The target is an OmpR/PhoB-type domain-containing protein from Bacillales: MRRHHSSQSLENKIHIGEITILPESREVIVNNDHSVLLTPKEYDVFFLLAKHPQKAFERSDLLDKVWGYDFEGDARTVDQHIKNIREKLKKSGCTFNPIKTVWGLGYQIQRNSYER

The starting nanobody, numbered sequentially along its chain: EVQLVESGGGLVQPGGSLRLSCAASGFTFSLYSMAWFRQAPGKEREFVAESTRGRSPNYGASVVGRFTMSRDDSKNTVYLQMNSLRAEDTAVYYCAARKLFSWDDKIDYWGQGTLVTVSS

Predicted starting complex, target first:
């Protein structure tokens, strides 16, 4: 296995309830147990949302930041990636949808109460 | 059983203000996000605002900067403060509730609506 051990001295883990994001290895794990196989773009979308949990991202903003300003596809590309992320998390045993649709705008991370 | 009851609609001149209220009952308020939608005659229902406990409200582009949504968890009630009203804001305004974290991410309950008319 060519992957380095991802647990050494990493400070940037992100926790969203049952979900853990490991940025250095680009891994998403559910229940500390099930690795979720996201494509590179799916990971980039999810990670961007997770880094800014208080921000509702416009679909165009996600498209520009993940695919670049000169990408010729449309914002439905973002919607399809969000759909795929949700399906993969659900199949991996996640018990809640961590990505909220913000009507007329785009997407935002939602958490079960942070303090509970 | 579940009820969402809107109030505060009426006739107002352009540039004026109105405050809408929505009293909710029949579900655990903290497990739902609350939202306002509106529907003008002949148009599709349009998102206006959404409030989720512990997060800043989100607003539709046509109302951002003019409308302010708030919630009072002790009264199971949400409010929509509408300032700088325009003729385009004329619509029936609906309160809505969405269960948090559902995978289908759809509105579960709708109110019956309150009419807002902006006319000179």
């Amino acid at each position: 296995m060519r992957r380095h051990h991802s647990s050494q001295s990493l400070e940037n883990k992100i926790h969203i309830g049952e979900i853990t994001i490991l940025p250095e290895s680009r891994e998403v794990i559910v229940n500390n147990d099930h690795s979720v196989l996201l494509t590179p773009k799916e990971y980039d979308v999810f990670f961007l949302l997770a880094k800014h949990p208080q921000k509702a991202f416009e679909r165009s903003d996600l498209l520009d930041k993940v695919w670049g300003y000169d990408f010729e596809g449309d914002a439905r590309t973002v919607d399809q990636h969000i759909k795929n992320i949700r399906e993969k998390l659900k199949k991996s045993g996640c018990t809640f949808n961590p990505i909220k649709t913000v009507w007329g705008l785009g997407y935002q991370i939602q958490r079960n109460s942070y303090e509970r | 059983e579940v009820q969402l009851v809107e109030s505060g609609g009426g006739l107002v001149q352009p540039g004026g203000s109105l405050r809408l209220s929505c009293a909710a009952s029949g579900f655990t308020f903290s497990l739902y996000s609350m939202a306002w939608f509106r529907q003008a005659p002949g148009k599709e229902r349009e998102f206006v605002a959404e409030s989720t406990r512990g997060r800043s409200p989100n607003y539709g582009a046509s109302v951002v900067g003019r409308f302010t949504m708030s919630r009072d968890d002790s009264k199971n009630t949400v409010y929509l403060q509408m300032n700088s009203l325009r003729a385009e804001d004329t619509a029936v305004y609906y309160c809505a509730a969405r269960k948090l974290f559902s995978w289908d991410d759809k509105i579960d309950y709708w109110g019956q609506g309150t009419l807002v008319t902006v006319s000179s």

Nothing here is measured experimentally; structures and binding effects alike are computational predictions.

Once binder Glu50 is changed to Trp, the nanobody is predicted to grip the target far more loosely than the starting design does. This CDR2 glutamate forms a salt bridge with target Lys100. Tryptophan removes the charge and adds a bulky ring, and either could be responsible, since the variant cannot be placed reliably on the target.

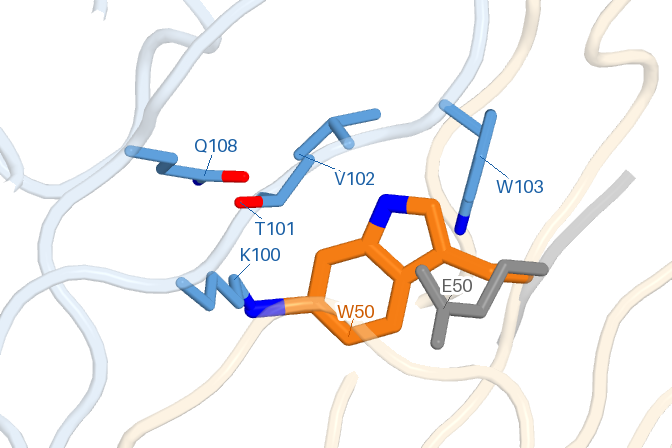
Binder Glu50 to Trp near target Lys100, Val102 and Trp103, with the old side chain gray, the new one orange and target residues blue. The close-ups each come from a single predicted structure, whose polar contacts are dashed; the discussion ignores those that don't recur across predictions.

Glu50 to Tyr appears, in the prediction, to impair binding severely. Again no dependable bound structure emerges. Tyrosine can hydrogen-bond but cannot balance the charge of target Lys100, although with both replacements aromatic, we cannot separate lost charge from crowding.

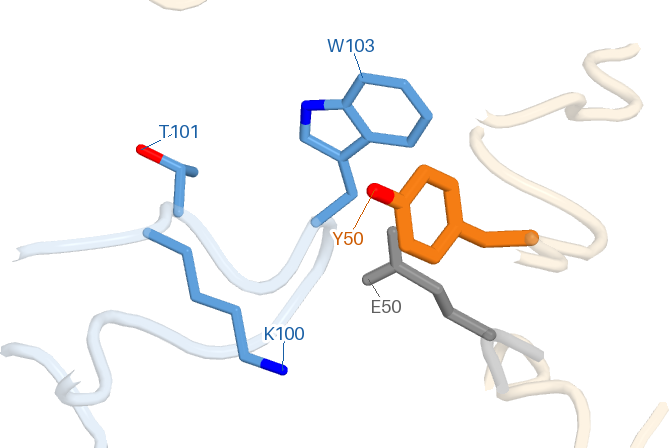
Binder Glu50 to Tyr beside target Lys100, Thr101 and Trp103.

With Leu100 to Met in CDR3, the modelled binder behaves much like the parent sequence, meaning the best design so far. Both hydrophobic side chains only graze target Gln110, so little changes at the interface, and leucine stays.

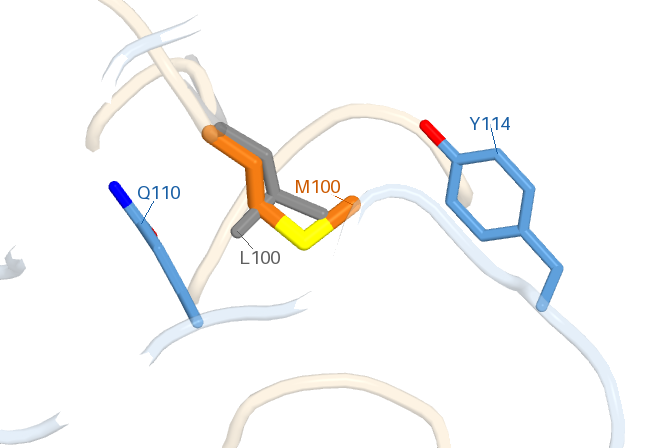
Binder Leu100 to Met with target Gln110 and Tyr114.

For Ile107 to Gly, also in CDR3, predicted binding trails that of the parent sequence. The isoleucine lightly touches target Trp103, whereas glycine makes no lasting contact. Binder Ala35, Ala96 and Trp110 now meet that target ring, but binder Arg98 and Asp105 lose their hydrogen bonds to the backbone of target Thr101. Glycine's flexibility may let the loop shift at the expense of those bonds.

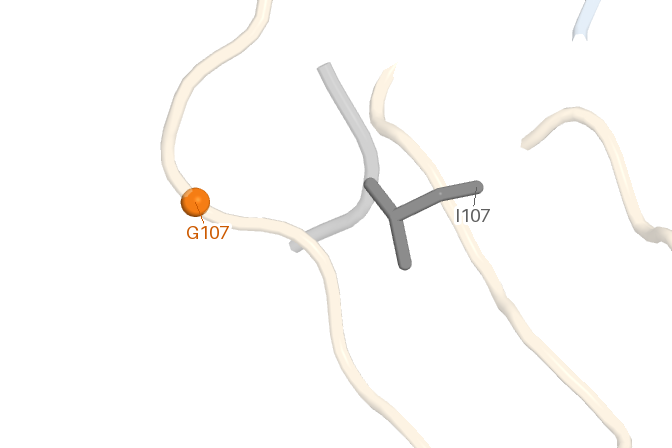
Binder Ile107 to Gly, with the old binder laid onto the new pose and no target residue near enough to draw.

When binder Trp103 is changed to Asn, computed engagement with the target likely fades sharply. This CDR3 tryptophan lies against target Arg86, Leu89 and Lys90 on a helix, and Cys94, Phe96, Asn97 and Pro98 in the following loop. A small polar amide presumably cannot cover the nonpolar surface that the indole buries, and the variant has no trustworthy placement.

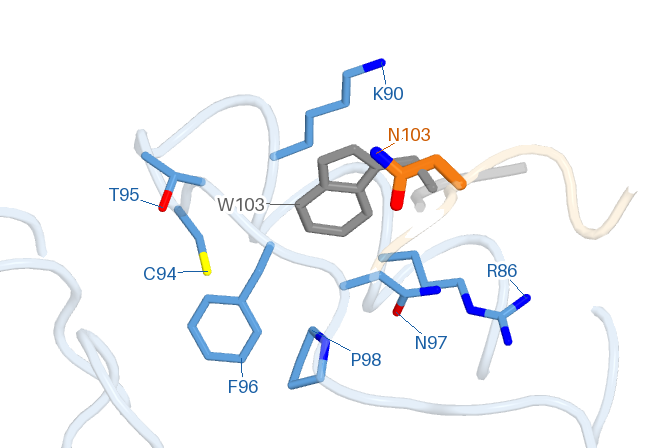
Binder Trp103 to Asn, laid onto the earlier design's pose, among target Arg86, Lys90, Phe96 and Pro98.

Once Thr52 to Glu is made in CDR2, the binder is expected to hold the target more tightly than the parent sequence does. Threonine hydrogen-bonds to target Lys100, and glutamate turns that contact into a salt bridge. The lysine now has both binder Glu50 and Glu52 as acidic partners, which plausibly explains the gain. This substitution is carried forward.

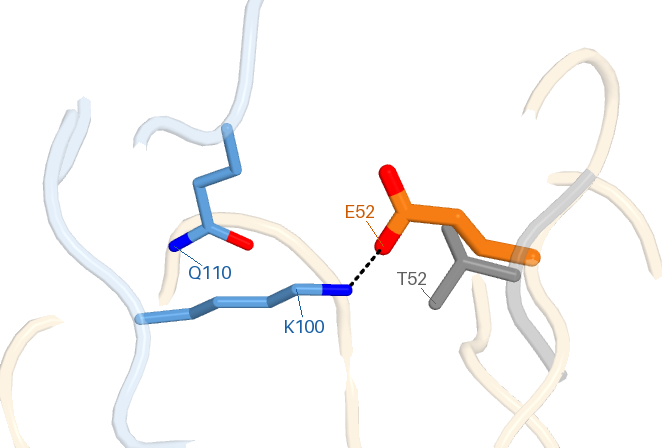
Binder Thr52 to Glu with target Lys100 and Gln110.

Binder Leu100 to Ile appears to leave predicted binding essentially unchanged. The glancing contact with target Gln110 disappears, while binder Arg55 and Asn58 change hydrogen-bond partners. As with methionine, the position seems peripheral, and the parent sequence keeps leucine.

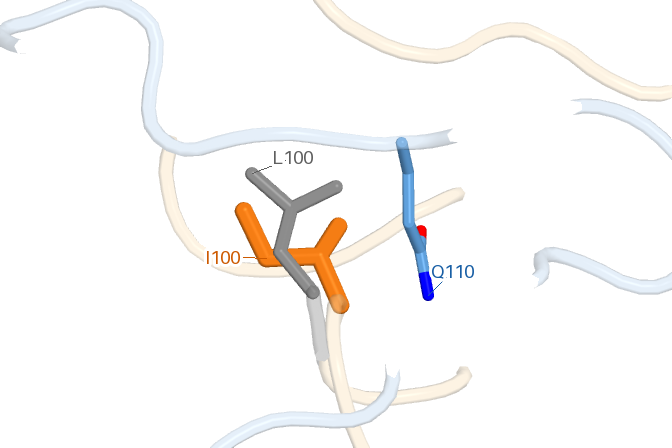
Binder Leu100 to Ile near target Gln110.

The variant with Arg98 to Gln in CDR3 behaves as an improved binder in the prediction. Arginine hydrogen-bonds to the backbone of target Thr101, but also brings a positive charge close to target Lys100. Neutral glutamine keeps the bond and probably relieves the repulsion. Binder Phe47 also gains packing against target Gly104 and Leu105, and binder Glu50 takes over from Asn58 against target Val102. Gln98 joins Glu52 in the parent sequence.

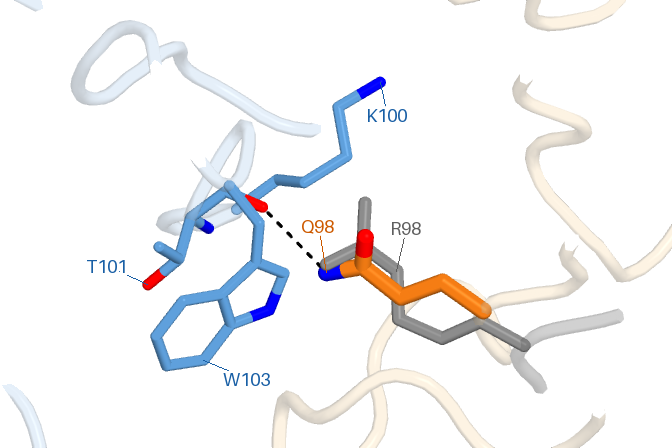
Binder Arg98 to Gln beside target Lys100, Thr101 and Trp103.

With Tyr59 to Ile in CDR2, computed binding resembles that of the parent sequence. The tyrosine only brushes target Leu105, and isoleucine has no persistent target partner, so there is apparently little to lose. The substitution is not kept.

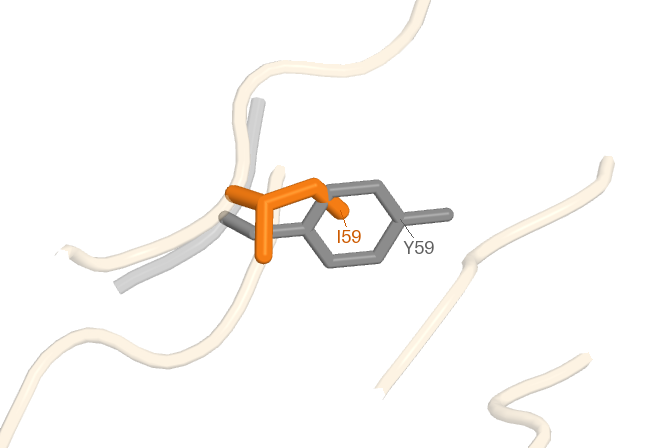
Binder Tyr59 to Ile, with no target residue near enough to draw.

After Asp105 to Gly in CDR3, predicted engagement likely weakens. Aspartate forms a salt bridge with target Arg86 and rests against target Thr101, hydrogen-bonding to both its side chain and its backbone. Glycine offers only a backbone hydrogen bond to target Trp103, which seems a poor exchange for that network.

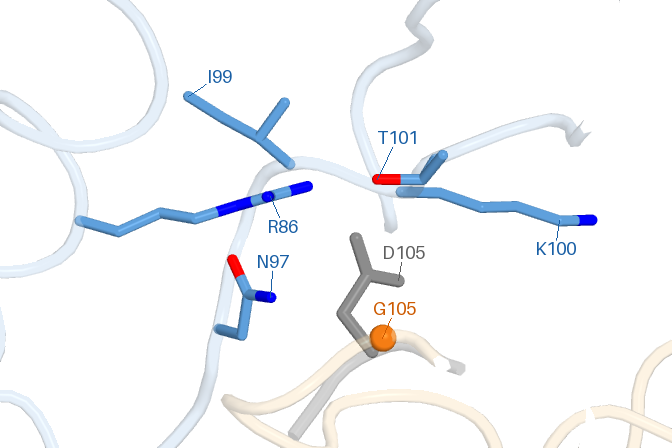
Binder Asp105 to Gly with target Arg86, Asn97 and Thr101.

Once Arg55 to Ser in CDR2 and Ser102 to Gln in CDR3 are made together, the binder is predicted to hold on more loosely. Arg55 hydrogen-bonds to the backbones of target Pro53 and Ile109 and lies along Gln108, whereas the short serine scarcely reaches target Gln54. Binder Gln102 keeps the bond from its backbone to target Asn97. Elsewhere, binder Phe47 loses its packing against target Gly104 and Leu105, and binder Asn58 also leaves Leu105. These losses may explain the decline, but this step isolates neither substitution.

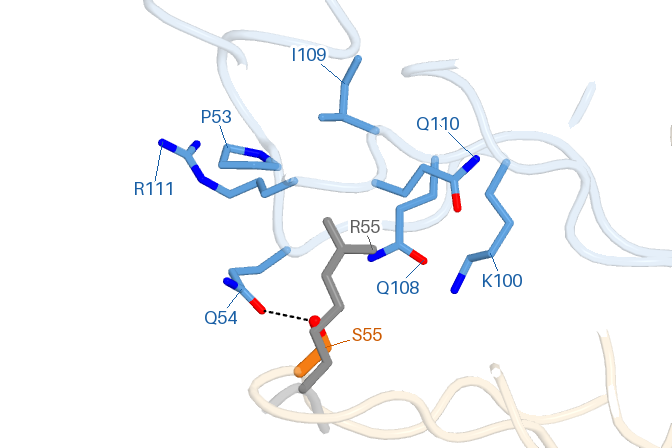
Binder Arg55 to Ser near target Pro53, Gln54, Gln108 and Ile109.

Binder Arg55 to Met, on its own, appears to have no real effect on computed binding. The arginine's hydrogen bonds go, but so does its positive charge near target Lys100. Methionine settles against target Gln54, which also gains a hydrogen bond from the backbone of binder Ser56. Gains and losses may cancel, so arginine looks replaceable, though it stays in the parent sequence.

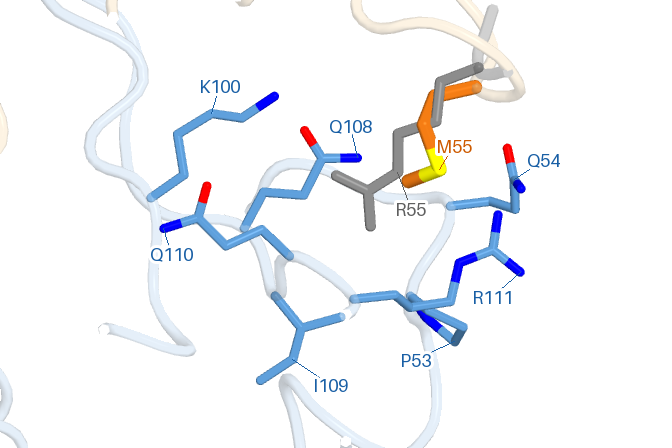
Binder Arg55 to Met near target Pro53, Gln54, Lys100 and Gln108.

With Asp105 to Glu, the nanobody is modelled as a weaker binder. Glutamate preserves the salt bridge to target Arg86 and the hydrogen bonds to Thr101, adds a bond to Asn97, and leans on Arg86 instead of Thr101. The contacts do not explain the loss; perhaps the longer side chain fits only with some strain.

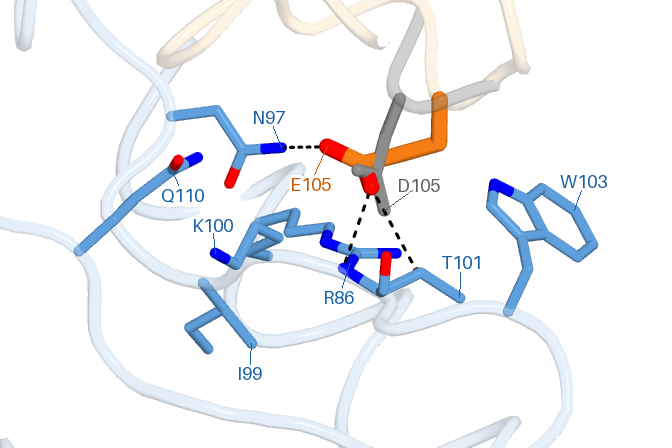
Binder Asp105 to Glu with target Arg86, Asn97 and Thr101.

For Asn58 to Tyr in CDR2 combined with Lys106 to Glu in CDR3, predicted binding falls far behind that of the parent sequence. Tyrosine retains asparagine's hydrogen bond to target Gln108, but sits against target Ala56, Val102 and Gln108 rather than Leu105. Binder Phe47 meanwhile loses its hold on target Val102, Gly104 and Leu105, as though the new ring displaces it. At binder position 106, the charge reverses and a faint contact with target Trp103 vanishes, so either substitution could contribute.

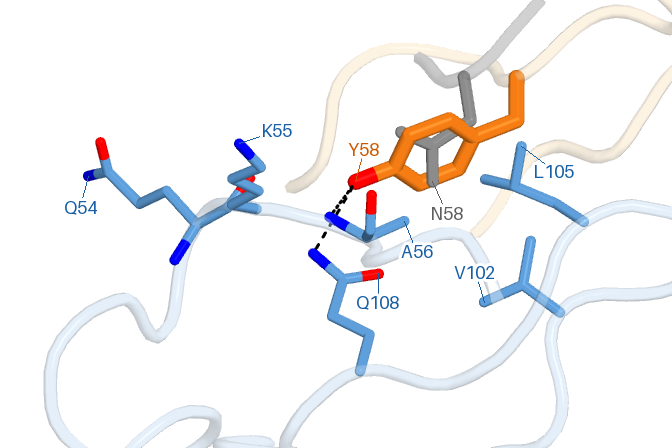
Binder Asn58 to Tyr among target Ala56, Val102, Leu105 and Gln108.

With Phe101 to Leu and Ser102 to Val, both in CDR3, modelled engagement likely intensifies. Like phenylalanine, leucine nestles against target Phe96, Gln110, Arg111 and Asn112, while its backbone hydrogen-bonds to Gln110 and to the backbone of Asn97. Valine likewise keeps serine's backbone bond to target Asn97. Unchanged contacts leave the gain unexplained. Leucine may fit more comfortably, or beta-branched valine may steady an extended backbone, but neither can be credited alone. Both are carried forward.

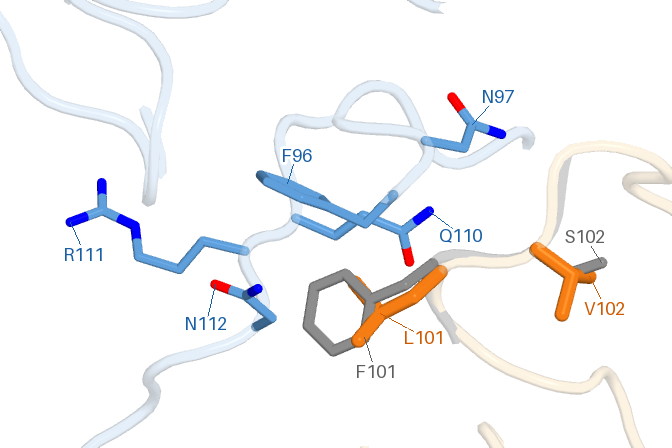
Binder Phe101 to Leu and Ser102 to Val with target Phe96, Asn97, Gln110, Arg111 and Asn112.

Once Asn58 to Arg and Leu100 to Val are made, the binder is expected to grip more loosely than the parent sequence. Arginine keeps the contacts with target Leu105 and Gln108 and extends onto target Val102, while valine still skims target Gln110 but no longer Lys100. Binder Ser33 gains a hydrogen bond to that lysine. However, binder Phe47 and Glu50 lose their packing against target Val102, and Phe47 also leaves target Gly104. A large residue at binder position 58 may again be crowding its neighbors, though the paired substitution leaves that uncertain.

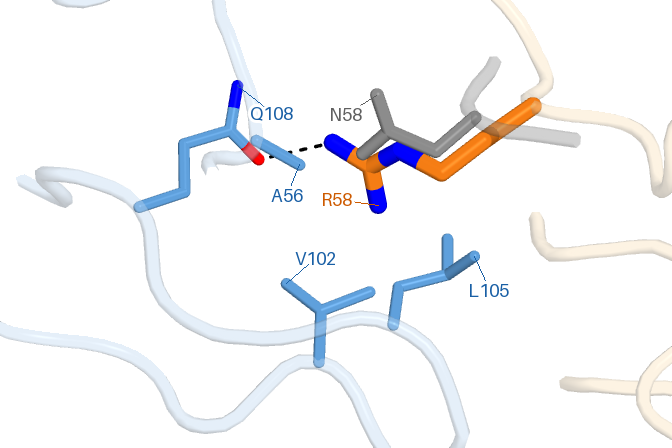
Binder Asn58 to Arg among target Ala56, Val102, Leu105 and Gln108.

Binder Glu52 to Gln together with Asp105 to His appears to impair predicted binding. Glutamine rests against target Lys100 and hydrogen-bonds to Gln108, but forms no salt bridge. Histidine touches and hydrogen-bonds to target Arg86, giving up both the salt bridge and the contacts with target Thr101. New contacts from binder Gln98 and Leu100 to target Lys100 apparently do not compensate. The lost charge pairing is a reasonable explanation, although each substitution's share is unknown.

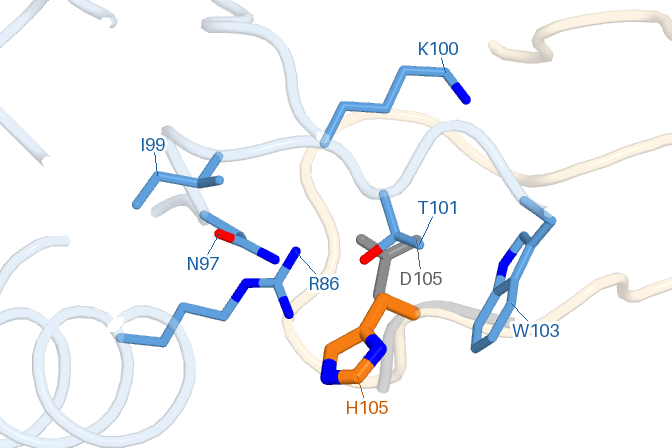
Binder Asp105 to His with target Arg86, Lys100 and Thr101.

The best design overall carries Thr52 to Glu, Arg98 to Gln, Phe101 to Leu and Ser102 to Val. It is predicted to bind far better than the starting nanobody, with a confidently modelled interface.

Its sequence: EVQLVESGGGLVQPGGSLRLSCAASGFTFSLYSMAWFRQAPGKEREFVAESERGRSPNYGASVVGRFTMSRDDSKNTVYLQMNSLRAEDTAVYYCAAQKLLVWDDKIDYWGQGTLVTVSS

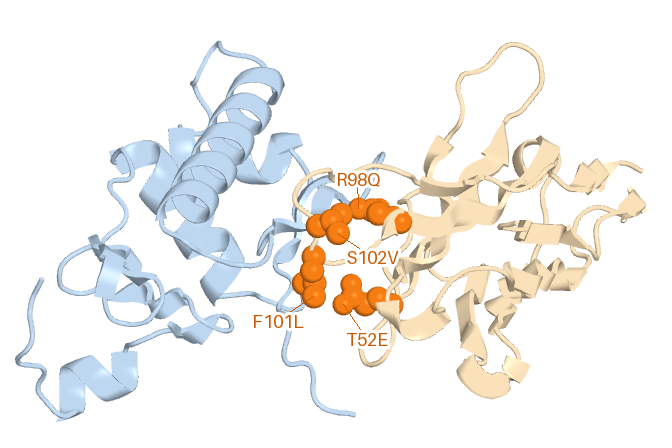
The whole final complex, with the target pale blue, the binder pale orange and side chains that differ from the start as orange spheres.

The predictions favor a binder that complements the target's positive charges. Around target Lys100, that means glutamates at binder positions 50 and 52, with a neutral polar residue at 98 that still reaches the backbone of target Thr101. At binder position 105, aspartate serves target Arg86 and Thr101 better than even glutamate does.

For packing, they favor the large indole of binder Trp103 between the target's helix and loop, and the binder pair Leu101 and Val102 with their backbone bonds to target Asn97. The binder framework takes part too, with Phe37 against target Trp103 and Phe47 across target Val102, Gly104 and Leu105, so a compact Asn58 nearby looks safest. Binder positions 59 and 100 tolerate the hydrophobic replacements tried singly, and 55 accepts methionine.

In the binder, the predictions argue against aromatic rings at 50, a positive charge at 98, a small polar residue at 103 and glycine at 105 or 107. More tentatively, they also argue against bulky residues at 58 and other changes that draw Phe47 off the target.